Scientist: The target is an integrase DNA-binding domain-containing protein from Burkholderiaceae: MAGSLWWLLGTVEILLPHEMMETARKPLSDLVIAAAMSRTKIWRMYDSKGLILEIHPSGGKYWRFKYRFGGKEKRLSLGVFPDVKVCEARERRDQARKLLAGGSDPGELRKEERAAQLEQRARQDAAMRFTLDNDGALSLRIGTRRLSLTAAETAELRTFLDATRAVTPRF

The starting minibinder is: DELIEIANIAFQIVEEEEELAAAAEGHSAAEIRRFLINLLKLLQKRVRRFLRSSGGASPEIRRLARRIMRAAQRRERELA

Backbone model:
């Protein structure tokens, strides 16, 4: 059985120039991945340098980068096949490896970037709902309601909010 | 390159044949067999495409490619 397929490798070696044989030893290709079928349990296909394709029973094919940081084994999601194909997955893996070589945890940097993006979006959303004019008068837009405070009322509200900064609101 | 793609498929087929042999000792052989059949079909398709597009390839290379295709066809039928 296995002996009947040894001719396949030998024949491939004859077909390819010597220099191309090392290229062809890459573990994964988009064609092979597309042919991979789901199983009853999660199973994995391995590329190189920590790049893994996780195949889930639902049929989803997820790229992971497996690495170590601070003595702990970690995995970083790099996207979903076929939206992210092997070439792009390798580029993303190489970017993460570059950060890792520089002493940074690529997973924590991604979390920080996401947190900063969410904070920026929240500030933009708040700026669309709250307006302060040159005289210090606050205008509020909450749903369909609009409320305008005078500068004095705004100063009063600011004083109250500053004084209650550490208090948990109660009904 | 078509030849590189053919080689990648062939390497995976050999790996899956080894896994199938090990699975006869306690793993899900049916799931591995299904994947192997798909890979053998893919190999045949790519070899056929290579033969259509390789008018400049030597007769020796073309004979080897046809041998690969026939062997893959035979193995696929055995697994079906």
């Amino acid at each position: 059985m296995a002996g009947s397929l040894w001719w396949l490798l030998g024949t491939v070696e004859i077909l390819l120039p010597h220099e191309m044989m090392e290229t062809a030893r890459k573990p994964l290709s988009d064609l092979v991945i597309a042919a991979a079928m789901s199983r009853t349990k999660i199973w994995r296909m391995y590329d190189s340098k920590g790049l893994i394709l996780e195949i889930h029973p639902s049929g989803g094919k997820y790229w992971r980068f497996k690495y170590r940081f601070g003595g702990k084994e970690k995995r970083l999601s790099l996207g979903v096949f076929p939206d992210v194909k092997v070439c792009e997955a390798r580029e993303r893996r190489d970017q993460a490896r570059k950060l890792l070589a520089g002493g940074s945890d690529p997973g924590e940097l991604r979390k920080e970037e996401r947190a900063a993006q969410l904070e920026q979006r929240a500030r933009q959303d708040a700026a669309m709902r709250f307006t302060l004019d040159n005289d210090g008068a606050l205008s509020l837009r909450i749903g369909t309601r609009r409320l305008s405070l005078t500068a004095a009322e705004t100063a009063e509200l600011r004083t109250f909010l500053d004084a209650t900064r550490a208090v948990t609101p109660r009904f | 390159d078509e030849l590189i793609e053919i080689a990648n498929i062939a390497f995976q087929i050999v790996e899956e044949e080894e896994e199938l042999a090990a699975a006869a000792e306690g793993h899900s052989a049916a799931e591995i067999r299904r994947f192997l059949i798909n890979l053998l079909k893919l190999l045949q398709k790519r070899v056929r495409r290579f033969l259509r597009s390789s008018g400049g390839a030597s007769p020796e290379i073309r004979r080897l490619a046809r041998r690969i295709m026939r062997a893959a066809q035979r193995r696929e039928r055995e697994l079906a």

Colleague: All the structures and outcomes here are computed predictions, not measurements.

Scientist: Does the Q12Y variant, in the binder's first helix, gain or lose affinity compared with the starting design?

Colleague: It gains predicted affinity and becomes the working design. Gln12 rests against the target's Val32. Tyrosine keeps that contact and also reaches Met45, so its ring probably covers this nonpolar patch better. Elsewhere, binder Asn8 gains hydrogen bonds to the target backbone at Ala24 and Pro27, while binder Arg34 loses its bond to target Ser38.

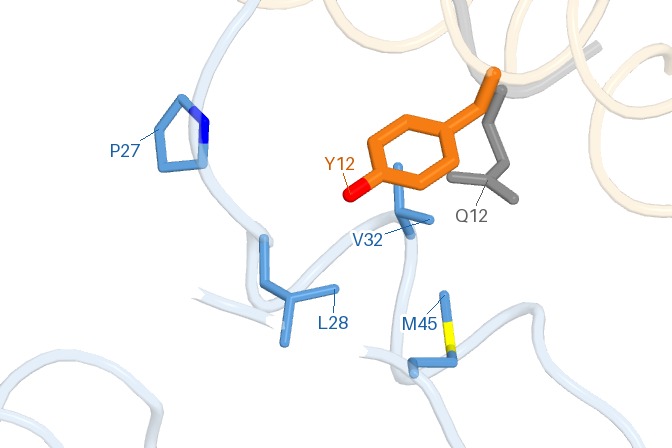
Q12Y, with the old side chain in gray, the new one in orange, and target Pro27, Leu28, Val32 and Met45 in blue. Only one of the repeated predictions is pictured each time, with dashes for its possible hydrogen bonds; some don't hold up in repeat predictions, and the text doesn't count them.

Scientist: Would F35L, in the second helix, strengthen the binder's grip?

Colleague: No, the predicted grip is far weaker, with no reliable bound arrangement. Phe35 sits among the target's Ala35, Ala36, Trp43 and Met45. Leucine is also hydrophobic, but probably cannot fill that space as a broad, flat ring does.

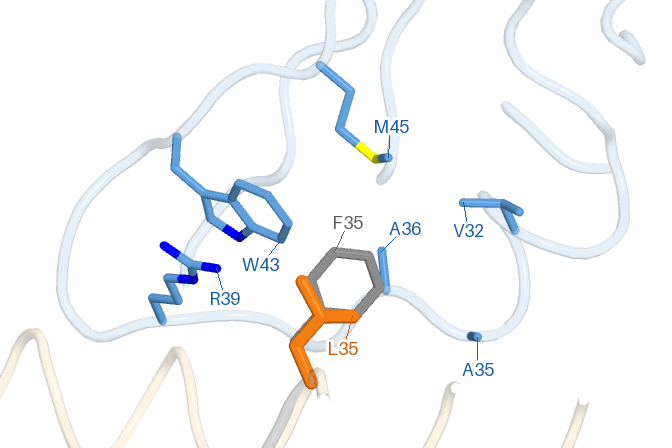
F35L overlaid on the working design's pose, near target Ala35, Ala36, Trp43 and Met45.

Scientist: Does E31H, in the same helix, reduce affinity?

Colleague: Yes, predicted affinity drops. Glu31 lies against the target's Arg39 and hydrogen-bonds to Thr40, including its backbone. Histidine keeps the Arg39 contact but loses those bonds, and gives up a negative charge that likely suits the arginine.

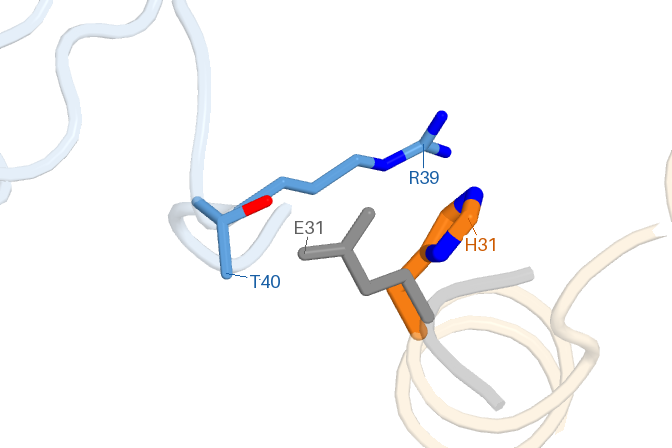
E31H beside target Arg39 and Thr40.

Scientist: Does I61W, in the third helix, tighten or loosen the modelled complex?

Colleague: Neither; the modelled complex is about as tight, so Ile61 stays. Both side chains touch the target's Leu15, and the larger ring finds no new partner. Binder Asn38 stops packing against target Ala35, at little apparent cost.

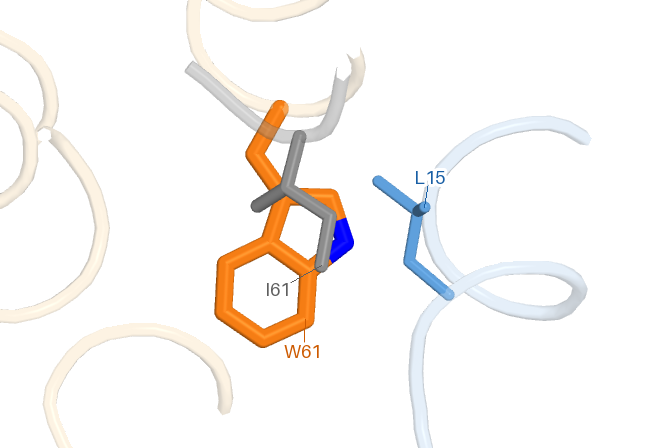
I61W beside target Leu15.

Scientist: Tell me what L64T, a turn further along, does to affinity.

Colleague: It raises predicted affinity, so Thr64 joins Tyr12 in the working design. Leucine touches the target's Thr11, Ile14 and Leu15, and threonine gives up Thr11. The smaller side chain may let neighboring parts settle better: binder Ile68 now reaches target Val12, and binder Glu17 trades packing against target Leu5 for a hydrogen bond to its backbone and contact with Ser4.

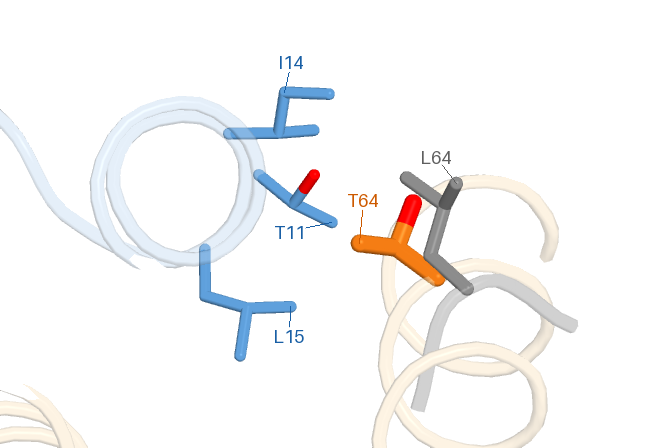
L64T with target Thr11, Ile14 and Leu15.

Scientist: Does the F11E variant, in the first helix, gain or lose affinity against this working design?

Colleague: It loses predicted affinity. Phe11 spans the target's Leu9, Met21, Ala24 and Arg25, whereas glutamate retains only Leu9. A charged group probably fits poorly on this largely nonpolar surface. Binder Tyr12 gains a hydrogen bond to the backbone of target Lys26, but binder Glu17 loses its bond to target Leu5.

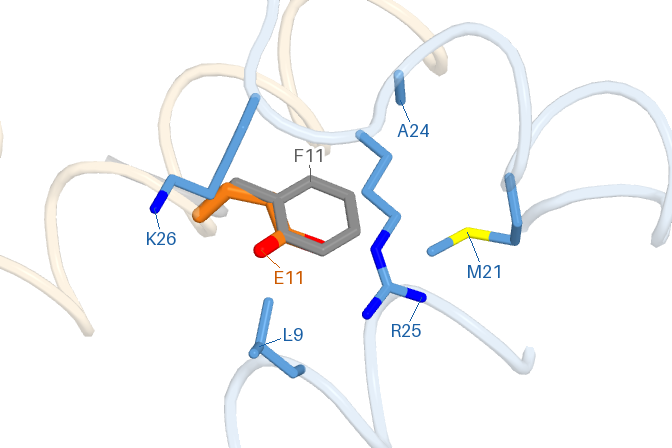
F11E with target Leu9, Met21, Ala24, Arg25 and Lys26.

Scientist: Would I9T, also in the first helix, strengthen binding?

Colleague: No, predicted binding is much weaker. Either side chain only grazes the target's Val32, so the direct contacts don't explain it. Binder Glu5 loses target Leu31, and binder Glu17 loses target Ser4 and Leu5. Isoleucine may support the binder's own fold, though that is conjecture.

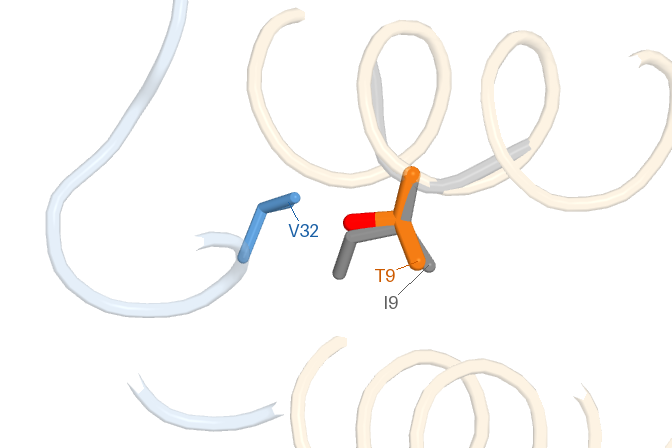
I9T near target Val32.

Scientist: Does E17N, further along that helix, reduce affinity?

Colleague: Yes, predicted affinity falls sharply, and no dependable binding position emerges. Glu17 touches the target's Ser4 and hydrogen-bonds to the Leu5 backbone. Asparagine is shorter and neutral, so it may lack the reach or charge for that bond.

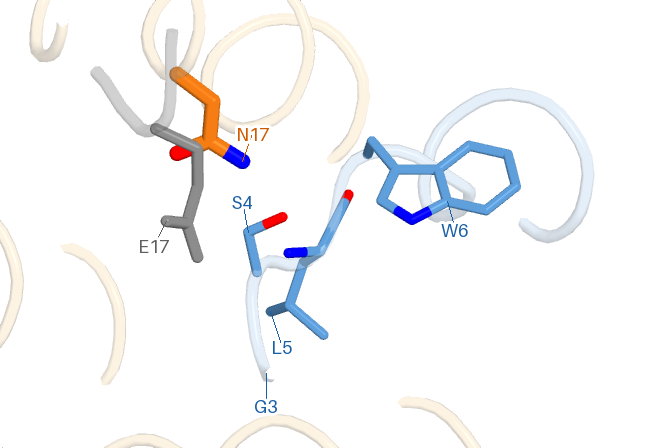
E17N overlaid on the working design's pose, with target Gly3, Ser4, Leu5 and Trp6.

Scientist: Does A10V, in the first helix, tighten or loosen the complex?

Colleague: It loosens the modelled complex. Ala10 sits against the target's Leu8, and valine adds Val12. Some other contacts appear too, but binder Ile13 loses target Leu8 and binder Glu17 loses its hydrogen bond. The extra bulk seems to shift a close fit.

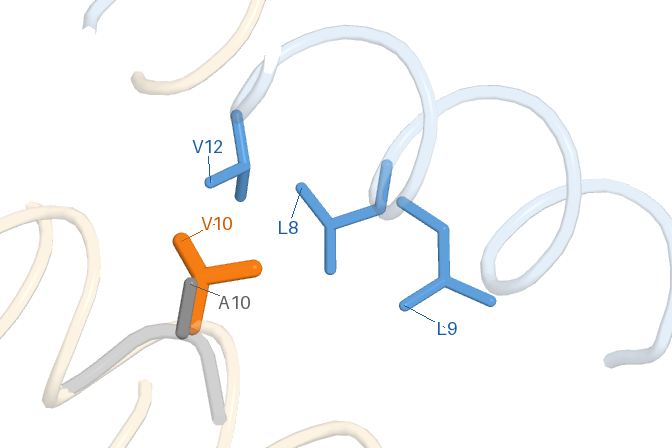
A10V with target Leu8, Leu9 and Val12.

Scientist: Does E17A disrupt association with the target?

Colleague: Yes, predicted association is badly disrupted, leaving the binder's placement uncertain. Alanine's methyl group cannot make Glu17's hydrogen bond to the target's Leu5 and probably falls short of Ser4 as well.

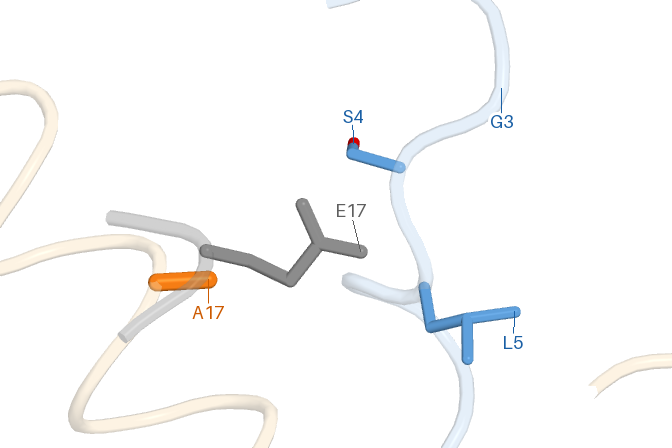
E17A overlaid on the working design's pose, with target Gly3, Ser4 and Leu5.

Scientist: In the model, does E17Q tighten or loosen the complex?

Colleague: It loosens the modelled complex greatly. Glutamine merely brushes the target's Gly3 and Leu5, without the Ser4 contact or the backbone bond. It matches glutamate in length, so together with asparagine and alanine it suggests that the charged carboxylate, a strong hydrogen-bond acceptor, is what matters.

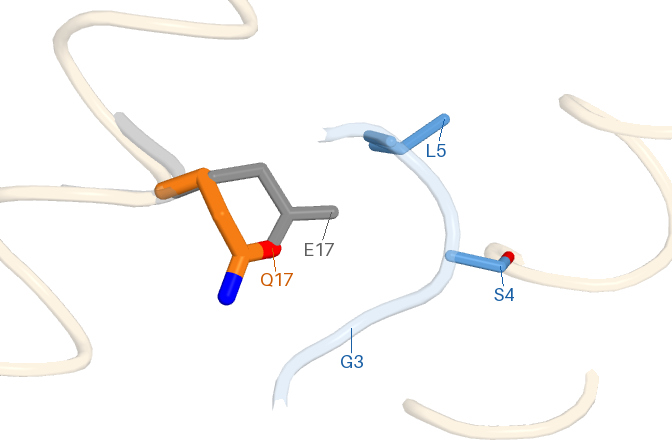
E17Q with target Gly3, Ser4 and Leu5.

Scientist: What does I68V, in the third helix, do to affinity?

Colleague: It lowers predicted affinity. Ile68 meets the target's Leu8, Thr11, Val12 and Leu15. Valine, one carbon smaller, keeps only Leu8 and Thr11, probably leaving the hydrophobic patch underfilled. Binder Glu17 and Arg75 also lose their bonds to the target backbone at Leu5 and Gly3, respectively.

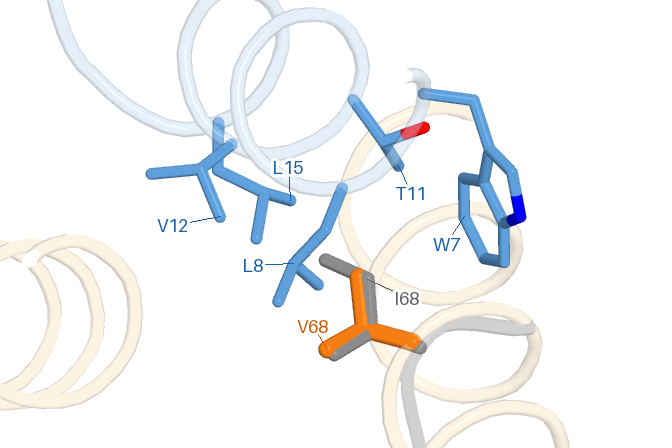
I68V with target Trp7, Leu8, Thr11, Val12 and Leu15.

Scientist: Does the N8A variant, in the first helix, gain or lose affinity?

Colleague: It loses a great deal of predicted affinity and yields no convincing complex. Asn8 hydrogen-bonds to the target's Ser29 and to the backbone of Ala24 and Pro27. Alanine has no amide to make those bonds, which likely hold the binder in register with this loop.

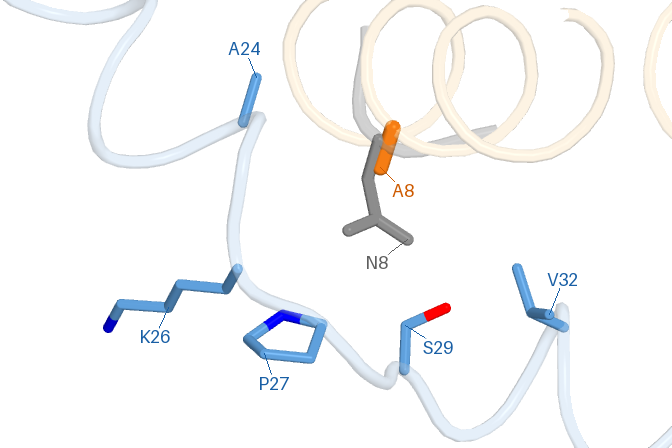
N8A with target Ala24, Lys26, Pro27, Ser29 and Val32.

Scientist: Would E31W, in the second helix, strengthen the grip?

Colleague: No, the predicted grip weakens severely. Tryptophan keeps the target's Arg39, adds Met37 and Trp43, and bonds to the Ser38 backbone. Like histidine, however, it loses the Thr40 hydrogen bonds. Binder Phe35 also loses target Trp43 and Met45, suggesting that the bulky ring displaces a valuable neighbor.

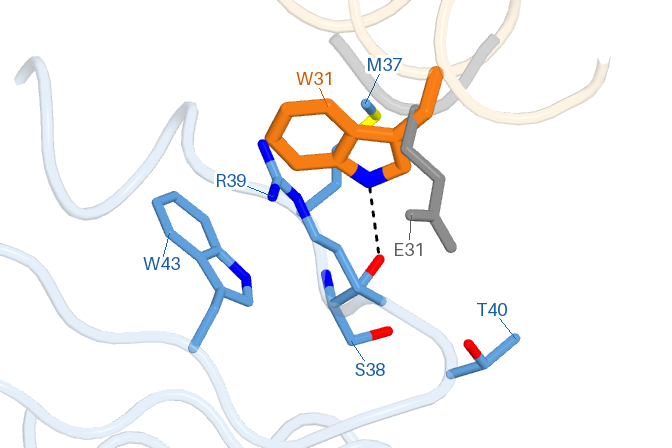
E31W with target Met37, Ser38, Arg39, Thr40 and Trp43.

Scientist: Does F11H, in the first helix, reduce affinity?

Colleague: Yes, it reduces predicted affinity. Histidine preserves Phe11's contacts with the target's Leu9, Ala24 and Arg25 but misses Met21, as glutamate does. The site appears to prefer a large nonpolar ring to either polar replacement.

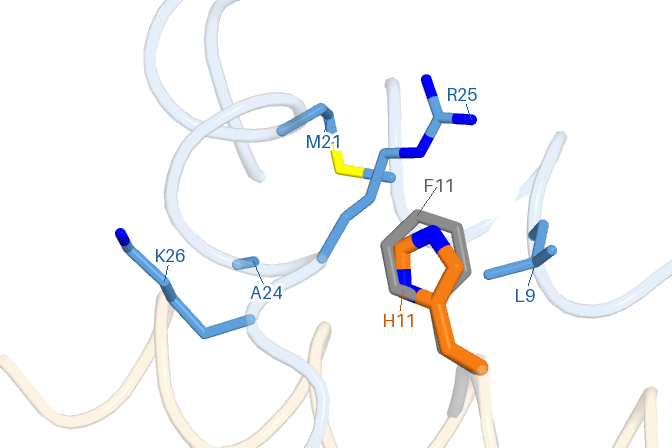
F11H with target Leu9, Met21, Ala24 and Arg25.

Scientist: Does A7G, a turn earlier, disrupt association?

Colleague: Yes, predicted association suffers greatly, with no trustworthy bound position. Ala7 has only glancing contact with the target's Val12, Leu16, Met21 and Ala24, which hardly explains so large an effect. Flexible glycine may destabilize the helix, or removing the methyl group may leave a gap.

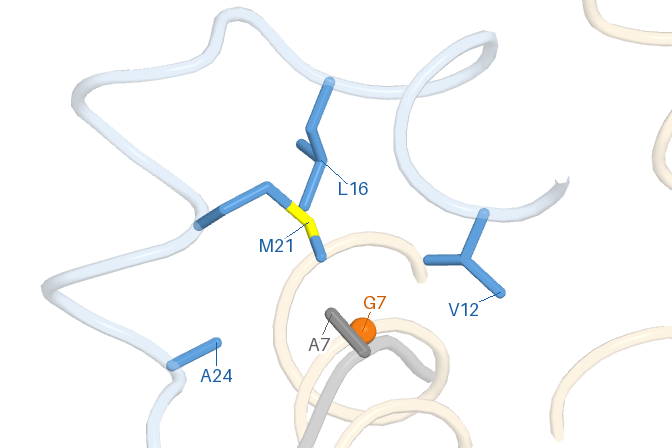
A7G overlaid on the working design's pose, with target Val12, Leu16, Met21 and Ala24.

Scientist: Does A10E tighten or loosen the modelled complex?

Colleague: The modelled complex is far looser, and the binder cannot be placed with confidence. Glutamate would bring bulk and charge to where Ala10 meets the target's Leu8. With the valine result, this suggests that added size is unwelcome and buried charge more so.

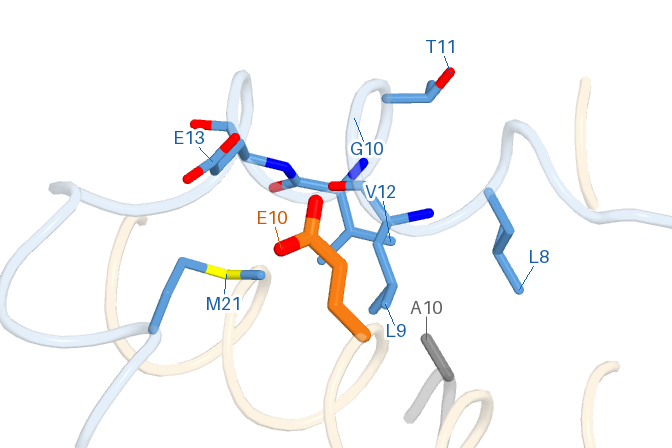
A10E overlaid on the working design's pose, with target Leu8, Leu9, Val12 and Met21.

Scientist: Tell me what T64F, in the third helix, does to affinity.

Colleague: It lowers predicted affinity, so Thr64 stays. Phenylalanine keeps the target's Ile14 and Leu15 and restores leucine's contact with Thr11. But binder Ile68 loses target Val12, and binder Glu17 loses target Ser4 and the Leu5 bond. This reverses the gains seen with threonine, supporting the idea that bulk here hinders the fit elsewhere.

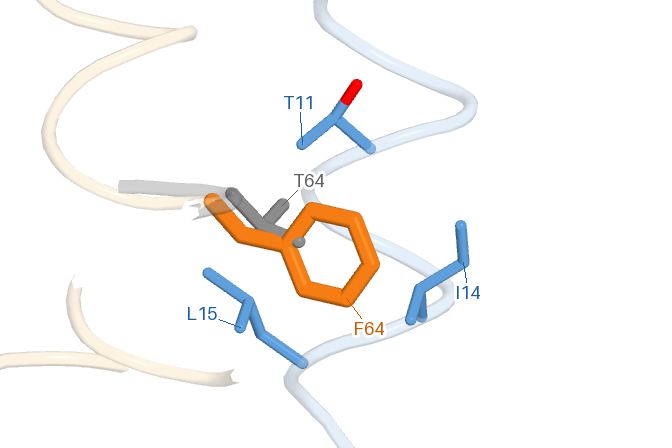
T64F with target Thr11, Ile14 and Leu15.

Scientist: Which design is best overall?

Colleague: The one carrying Q12Y and L64T. Its interface is confidently modelled, and it is predicted to bind far better than the starting design: DELIEIANIAFYIVEEEEELAAAAEGHSAAEIRRFLINLLKLLQKRVRRFLRSSGGASPEIRRTARRIMRAAQRRERELA

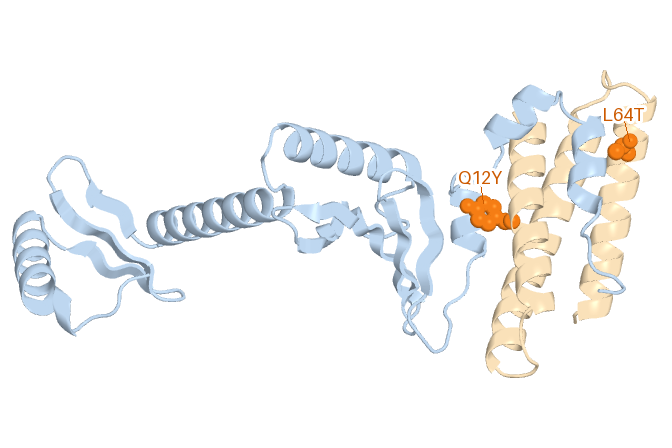
The whole final complex, with the target in pale blue, the binder in pale orange, and binder Tyr12 and Thr64 as orange spheres.

Scientist: What does this target want from a binder?

Colleague: The predictions favor well-filled nonpolar patches held in place by specific hydrogen bonds. Aromatic rings suit binder position 11, against target Leu9 and Met21; position 12, against target Val32 and Met45; and position 35, against target Trp43 and Met45. Isoleucine at 68 covers the target's helix from Leu8 to Leu15.

The favored polar anchors are binder Asn8 for target Ala24, Pro27 and Ser29, binder Glu17 for the backbone of target Leu5, and binder Glu31 for target Thr40. The predictions also favor keeping the binder small at Ala7, Ala10 and Thr64, and retaining Ile9 despite its slight contact. Position 61 accepts tryptophan without benefit.

On the binder, they argue against glycine at 7, bulk at 10 or 64, charge at 10, polar replacements at 11, and trimming 35 or 68. They also disfavor extra contacts that come at the expense of the hydrogen-bond anchors.